# Reshaping a minibinder against an ABC transporter ATP-binding protein

Our target is an ABC transporter ATP-binding protein from Lachnospiraceae, possibly just one domain of it: MGFVFQEFYLMDSLDVFENIMLPFYISKTVDNAKKERARMLMDQFGIRLLEKKMPTELSGGERQRVAICRALINDPEIIFADEPTGNLDSKSGKIVIDALKDINEHMGKTIIMVTHDPQMASYCSRLILLKDGVILEDLEKNRNQESFYQEILGKMKEL

We start from this 90-residue minibinder: DKSFKGIRIELNDDGSAVIKISGSSPSGWLSRILKAFLALAKVDDKFKKYAKLFVKALDLFKEKVKNKKLSPAALVLIFQQSFDEVEAKQ

Predicted complex (target, then binder):
């Protein structure tokens, strides 16, 4: 299982490559195939040229894509994304959302996203609306993102 | 003191848990993960196993971080490792 967080939680003392490989360093299972997988993921998410940079040198969107690569390094079935765009501007946030959609659609991974933003929720195929741990709604997207967004807004107004 | 303090787990009446770690507050993300899996388990049986795995991973995580001074990033990685270890034993 992989995790992506609003706060990124990268190790500032390690470069991009080292952060992505960190699960294998901790388990002492590093090999050349895992290094090549890390580079493939960096290429896929447009951060290969950043390999030797430190997290403090990166934009928030770049940091989040590093965190995404780290979450994918163990080839999980599920990615849990907790407010993945909460610290990002709209442009960087869209890049991260598109990356998560690609993971779901082209890599076949399940994305579980927690968000307070109805626009971010509208990018998902299904919404489970919670209040105080209670399920209020279970909605599926039937048409497009804009119609789903309006449906979500309508349900939130009923609260 | 410079050691990590205040790893505190509070169980609510509904069985939810809150974890607070001194110097950083990862209890928010742990609580959100648990709440999400409990909610998903109510609407899809495949997520019931992940809720159970989360609880087991939390127990292992607590043992790994006991009496240690750790950054927030290190806590996330250790929890992810704990989850993977518990999952591999299924």
């Amino acid at each position: 299982m992989g995790f992506v967080f609003q706060e990124f939680y990268l190790m500032d003392s390690l470069d991009v490559f080292e952060n992505i490989m960190l699960p294998f360093y901790i388990s002492k299972t590093v090999d050349n195939a895992k290094k090549e997988r890390a580079r493939m993921l960096m290429d896929q998410f447009g951060i290969r040229l950043l390999e030797k940079k430190m997290p403090t040198e990166l934009s928030g969107g770049e940091r989040q894509r590093v965190a995404i690569c780290r979450a994918l390094i163990n080839d999980p079935e599920i990615i849990f994304a907790d407010e993945p765009t909460g610290n990002l501007d709209s442009k960087s946030g869209k890049i991260v959302i598109d990356a998560l959609k690609d993971i779901n659609e082209h890599m076949g991974k399940t994305i579980i996203m927690v968000t307070h933003d109805p626009q971010m929720a509208s990018y998902c195929s299904r919404l489970i609306l919670l209040k105080d741990g209670v399920i209020l709604e279970d909605l599926e997207k039937n048409r497009n993102q804009e119609s789903f967004y309006q449906e979500i807004l309508g349900k939130m107004k009923e609260l | 003191d410079k050691s990590f303090k205040g790893i505190r787990i509070e169980l609510n009446d509904d069985g939810s848990a809150v974890i607070k770690i001194s110097g950083s507050s990862p209890s928010g993300w742990l609580s959100r993960i648990l709440k999400a899996f409990l909610a998903l388990a109510k609407v899809d049986d495949k997520f019931k196993k992940y809720a159970k795995l989360f609880v087991k991973a939390l127990d292992l995580f607590k043992e790994k971080v006991k009496n240690k001074k750790l950054s927030p990033a290190a806590l996330v990685l250790i929890f992810q490792q704990s989850f993977d270890e518990v999952e591999a034993k299924q």

## The site

The binder's helix 1 lies across the target's Phe3, Phe5, Phe80 and Ile112, and its Arg32 forms a salt bridge with the target's Asp82. Helix 2 reaches the target's Ile78, while helix 3 covers a patch including Phe3, Tyr9 and Met11.

Every structure here is a prediction, and each verdict on binding is computed from those structures, not measured. Mutations are always in the binder, and each candidate is built on the best design so far and compared with it.

## Strand 1 and the helical face

We begin with Asp14Asn + Val18Met, in a loop and strand 1, where neither residue holds a lasting contact with the target. Predicted binding is essentially unchanged. The binder settles a little differently, but neither new residue engages, and we keep the starting design.

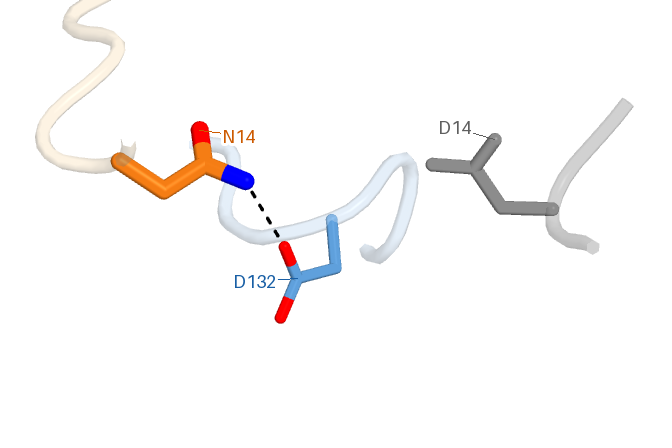
Asp14Asn near the target's Asp132, with the old binder laid onto the new pose; in close-ups the old side chain is gray, the new one orange and target residues blue. Here and below, any dashes link polar atoms that lie close in one sampled model; a bond that most other predictions lack is treated as absent in the text.

Next is Lys42Arg + Phe79His. Lys42 rests against the target's Ile135, and Phe79 against its Phe3. This candidate is expected to be a weaker binder. Its placement is uncertain, so we cannot read new contacts, though histidine may be too polar a partner for Phe3.

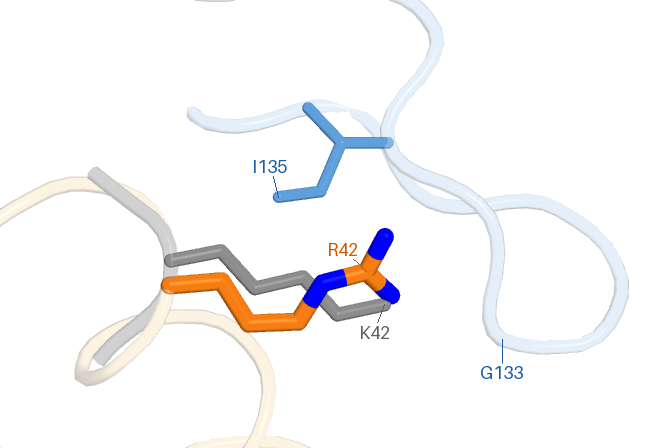
Lys42Arg beside the target's Gly133 and Ile135.

Phe79Glu changes that same neighbour of the target's Phe3 on its own, and it is predicted to diminish binding. Again no reliable arrangement emerges. Replacing an aromatic ring with a charge plausibly spoils a hydrophobic contact.

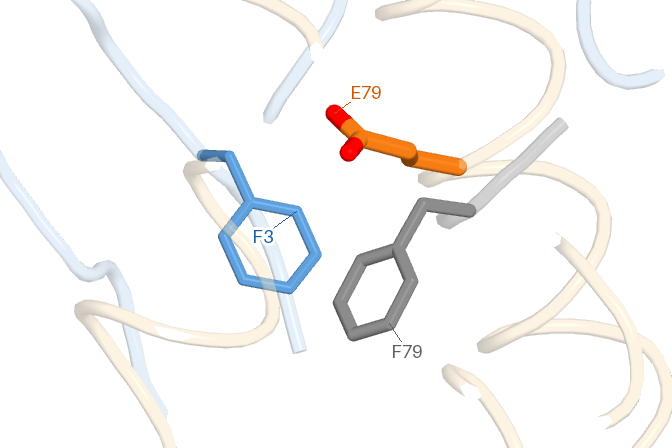
Phe79Glu beside the target's Phe3.

In Tyr50Phe + Ala73Arg, the tyrosine touches the target's Ile78, and the alanine its Tyr9 and Met11. We expect a weaker binder here, and its docking is unresolved. Arginine may be too bulky for the alanine's place, but the lost hydroxyl could also matter.

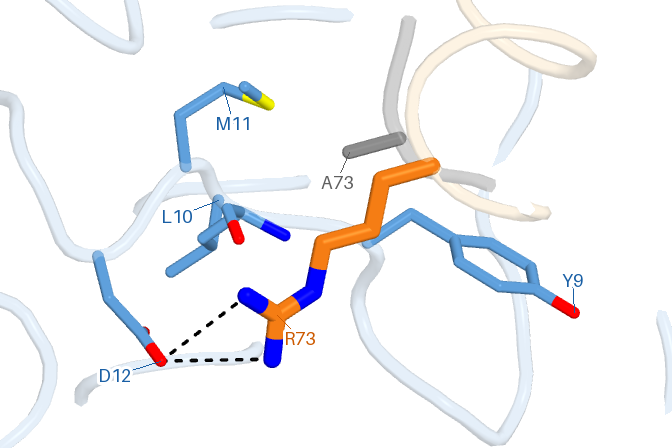
Ala73Arg near the target's Tyr9, Leu10, Met11 and Asp12.

Ala36Arg + Ala73Glu alters that alanine again, along with one facing the target's Phe80. The pair is predicted to diminish binding and leaves no dependable complex. Both mutations put long, charged side chains against nonpolar surface, so either could be responsible.

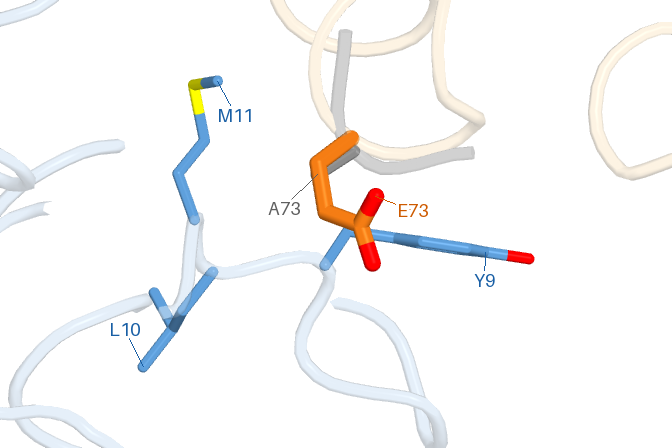
Ala73Glu near the target's Tyr9, Leu10 and Met11.

Now take Lys42Met + Phe79Tyr + Gln81Tyr. The first two sites meet the target's Ile135 and Phe3, while Gln81 grazes its Ile26 and Ser27. The result is expected to be a weaker binder, with no trustworthy placement. All three replacements for Phe79 add polarity, a possible common cause, although only glutamate is tested alone.

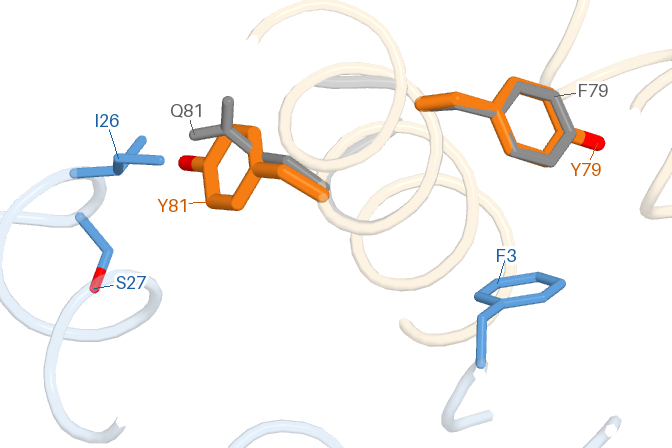
Gln81Tyr and Phe79Tyr with the target's Phe3, Ile26 and Ser27.

Pro72Lys + Ala74Glu sits at the start of helix 3, where the proline touches the target's Tyr9 and the alanine brushes its Met11. Predicted binding stays about level. Lys72 keeps the Tyr9 contact, and Glu74 meets Met11 as the binder's Ala73 lets go, apparently an even trade. The starting design remains our reference.

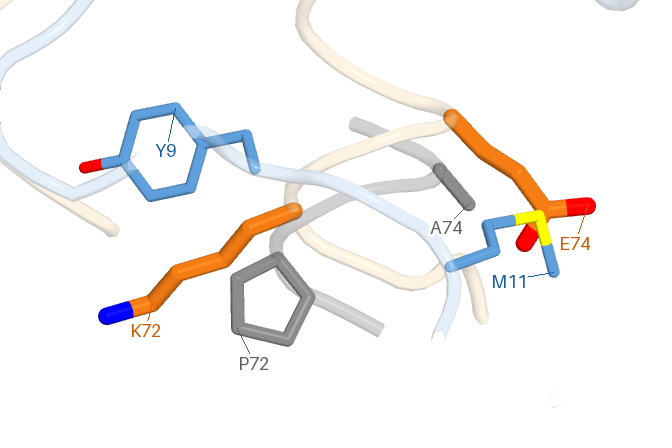
Pro72Lys and Ala74Glu beside the target's Tyr9 and Met11.

## Helix 1 and strand 1

Consider Ala39Val + Phe54Val. Ala39 faces the target's Leu130 and Ile135, while Phe54 has no regular partner there. Together they are predicted to boost binding, and both are carried forward. Val39 keeps the same neighbours and may fill the space better, though Val54, still off the interface, could act through the fold.

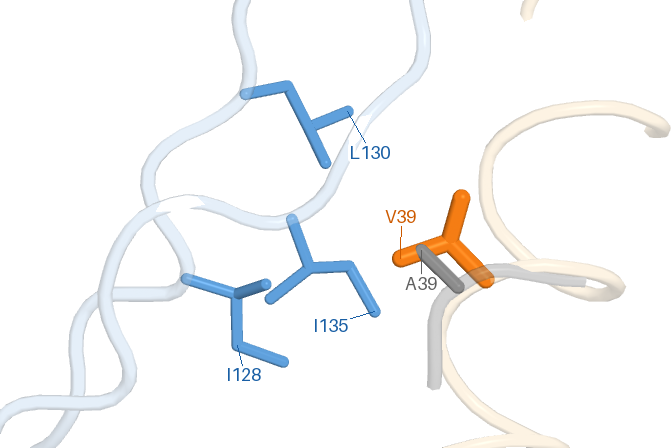
Ala39Val among the target's Ile128, Leu130 and Ile135.

Ser22Ile changes a strand residue that makes no consistent contact with the target. The candidate is expected to be a stronger binder and becomes the best design so far. Ile22 makes none either. Elsewhere, the binder's Phe37 gains the target's Ile78, and its Glu87 comes near the like-charged target Glu77. These contacts do not clearly explain the gain.

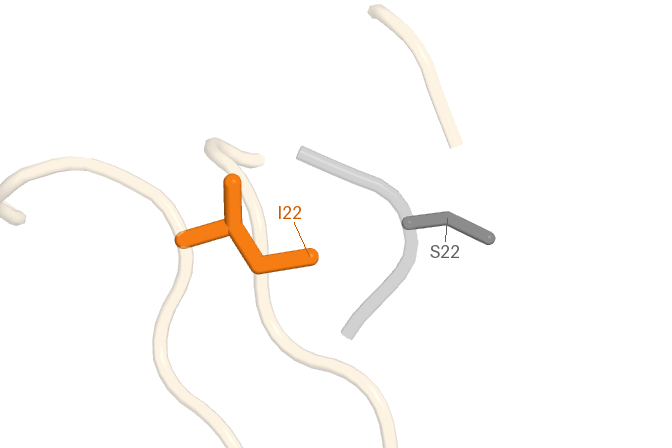
Ser22Ile, with the old binder laid onto the new pose and no target residue close enough to draw.

With Lys20Gly + Val43Leu, we change a strand lysine that is free of the target and a valine touching its Ile128. The prediction shows no real change in binding. The binder repositions: Leu43 adds the target's Ile135, and the backbones of Gly20 and Ala17 hydrogen-bond to the target's Ile128 and Ile111. Losses, including the salt bridge from the binder's Asp44 to the target's Arg126, may offset this. We do not adopt the pair.

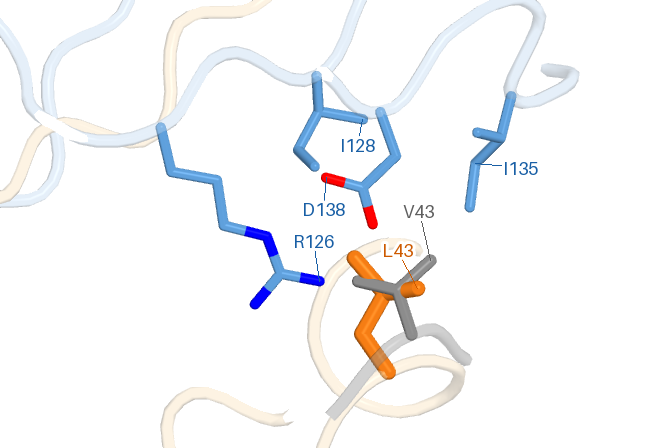
Val43Leu among the target's Arg126, Ile128, Ile135 and Asp138.

Val18Met + Lys20Gly + Val43Leu repeats those mutations and adds one at the unengaged Val18. This combination is predicted to boost binding, and we keep all three. The binder moves, and Met18 nestles among the target's Leu100, Lys101, Asn104, Ile111 and Cys124. Its backbone pairs with the target's Ser125 and Arg126, and that of Gly20 with Arg126 and Ile128, as in a β-sheet.

Only Met18 separates this candidate from the previous one, yet it made no difference alongside Asp14Asn. It seems to serve as an anchor only once the strand can lie against the target, perhaps helped by glycine's small size.

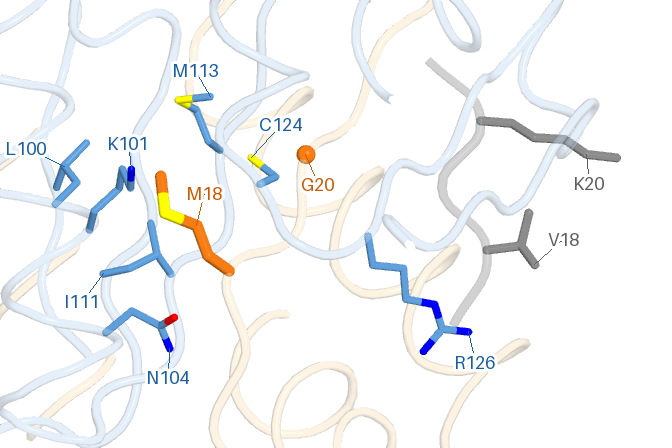
Val18Met and Lys20Gly near the target's Leu100, Asn104, Ile111, Cys124 and Arg126, with the old binder laid onto the new pose.

## Around the target's Phe80

In Ser24His + Ile33Trp, the serine skims the target's Leu130, and the isoleucine sits among its Phe3, Phe5 and Phe80. This is expected to be a much weaker binder. His24 remains peripheral, while Trp33 trades Phe5 for the target's Met1, and the binder's Ala36 and Phe37 lose Phe80. The large ring may be prying helix 1 away.

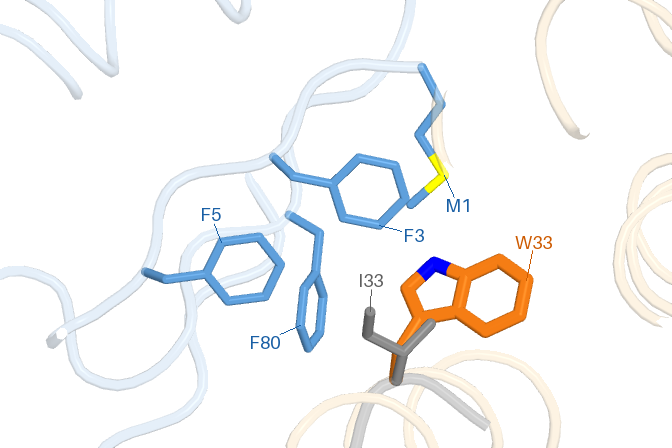
Ile33Trp among the target's Met1, Phe3, Phe5 and Phe80.

Arg32Leu replaces the salt-bridge partner of the target's Asp82. By itself, it is predicted to diminish binding sharply. Leu32 touches the target's Phe80, Asp82 and Val114, but it cannot balance the acid's charge, and the binder's Met18 loses a backbone bond to the target's Arg126. Extra hydrophobic contact appears to be a poor substitute for the ion pair.

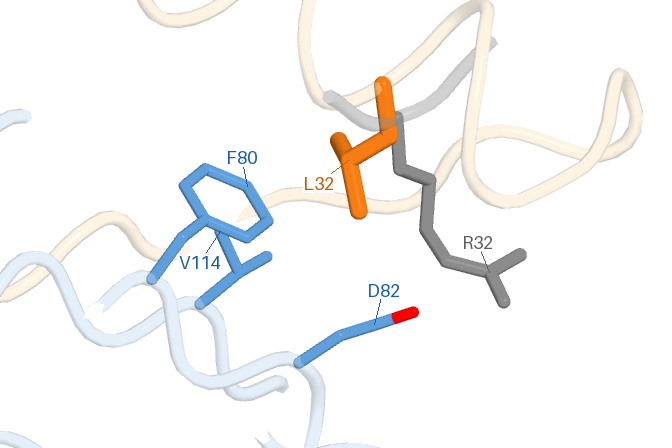
Arg32Leu with the target's Phe80, Asp82 and Val114.

Then comes Ala36Leu + Gln81Ile, at residues now touching the target's Phe80 and Ile26, respectively. The expectation is a weaker binder. Both contacts survive and Leu36 adds the target's Val114, but the binder's Val39 loses the target's Leu130. As with arginine earlier, position 36 may lack room, though neither mutation there is tested alone.

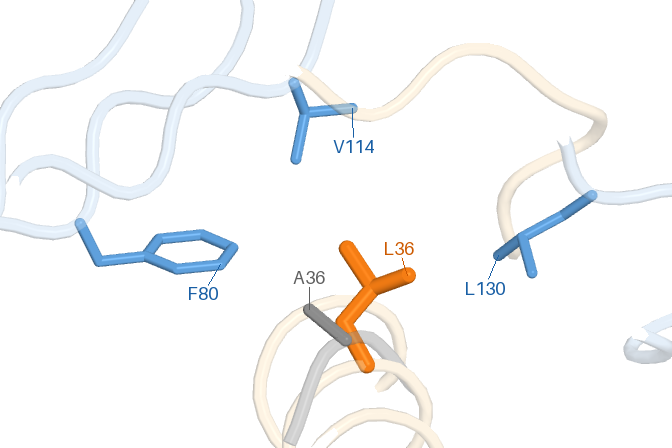
Ala36Leu near the target's Phe80, Val114 and Leu130.

Gly20Ser + Ile33Phe alters the glycine bonded to the target's Arg126 and Ile128, and the isoleucine in its phenylalanine cluster. Together they are predicted to diminish binding greatly. Ser20 loses the backbone pairing, and Phe33, like tryptophan, exchanges the target's Phe5 for Met1. Crowding at either position could explain it.

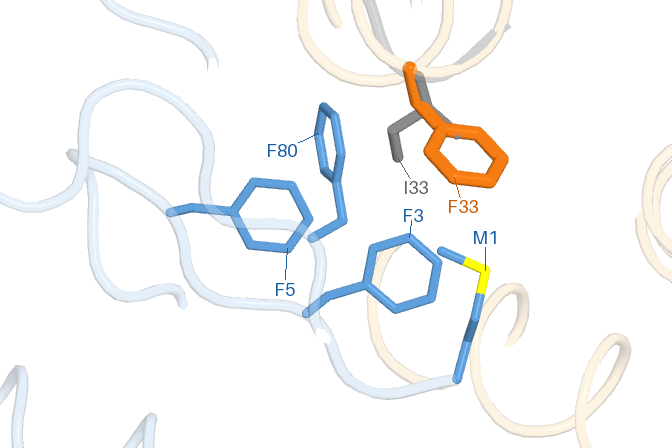
Ile33Phe among the target's Met1, Phe3, Phe5 and Phe80.

## Around the target's Leu130

We turn to Ile22Met + Phe83Tyr. By now, Ile22 lies against the target's Thr115, Ala121, Leu127, Leu129 and Met156, with backbone bonds to Ile128 and Leu130. Phe83 touches the target's Met1. This candidate is expected to be a stronger binder, and both mutations stay. Met22 preserves the backbone bonds and reaches the target's His116 and Pro118, while Tyr83 retains Met1. The longer, flexible methionine may fit the pocket better, but we cannot separate the two effects.

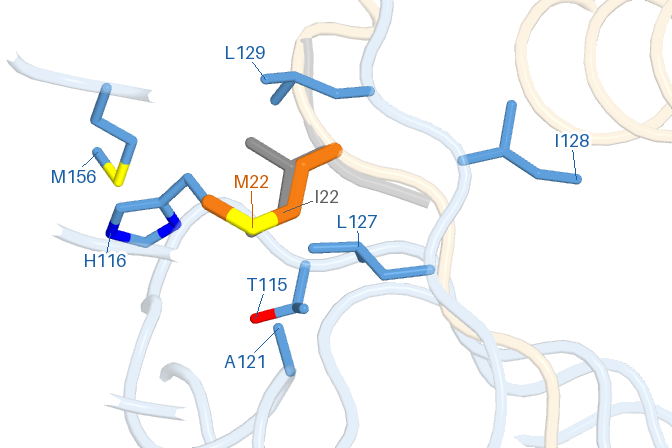
Ile22Met among target residues including Thr115, His116, Ala121, Leu127 and Met156.

In Asp14Glu + Lys35Glu, the aspartate only brushes the target's Gly108, while the lysine hydrogen-bonds to the backbone of its Gly133. The pair is predicted to boost binding and is kept. Glu14 has no lasting partner, and Glu35 gives up the hydrogen bond to lie against the target's Leu130. The contacts offer little explanation for the improvement.

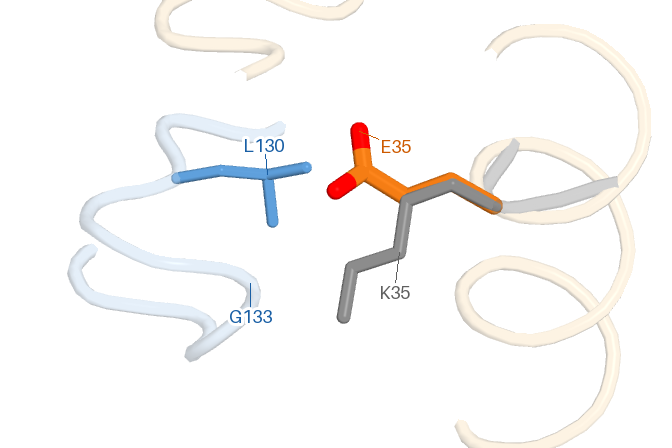
Lys35Glu near the target's Leu130 and Gly133.

## What this target favors

That last candidate is the best overall, with a confidently modelled interface, and it is expected to be a far stronger binder than the start: DKSFKGIRIELNDEGSAMIGIMGSSPSGWLSRILEAFLVLAKLDDKFKKYAKLVVKALDLFKEKVKNKKLSPAALVLIFQQSYDEVEAKQ

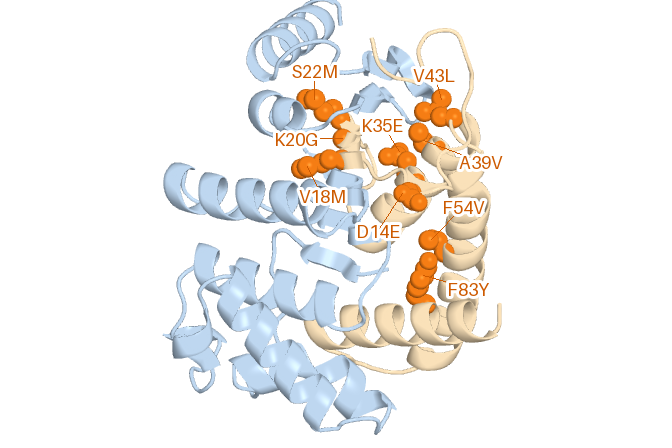
The final complex, with the target pale blue, the binder pale orange and side chains that differ from the start as orange spheres.

The predictions favor a binder strand, residues 17 to 22, whose backbone pairs with the target's Ile111 to Thr115 on one side and Ser125 to Leu130 on the other. They favor methionines at binder positions 18 and 22 to fill the flanking pockets, with glycine between them at 20.

On the binder's helices, they favor Arg32 opposite the target's Asp82, a branched aliphatic Ile33, and Phe79 against the target's Phe3. The best design also keeps small alanines at 36 and 73, hydrophobic Val39 and Leu43 beside the target's Ile135, and aromatic Trp29, Phe37 and Phe47 on its nonpolar face.

The clearest things to avoid are losing the salt bridge at 32 and putting an acid at 79. On less direct evidence, since these mutations come with others, the predictions also disfavor aromatic rings at 33, even a serine at 20, and long side chains at 36 or 73.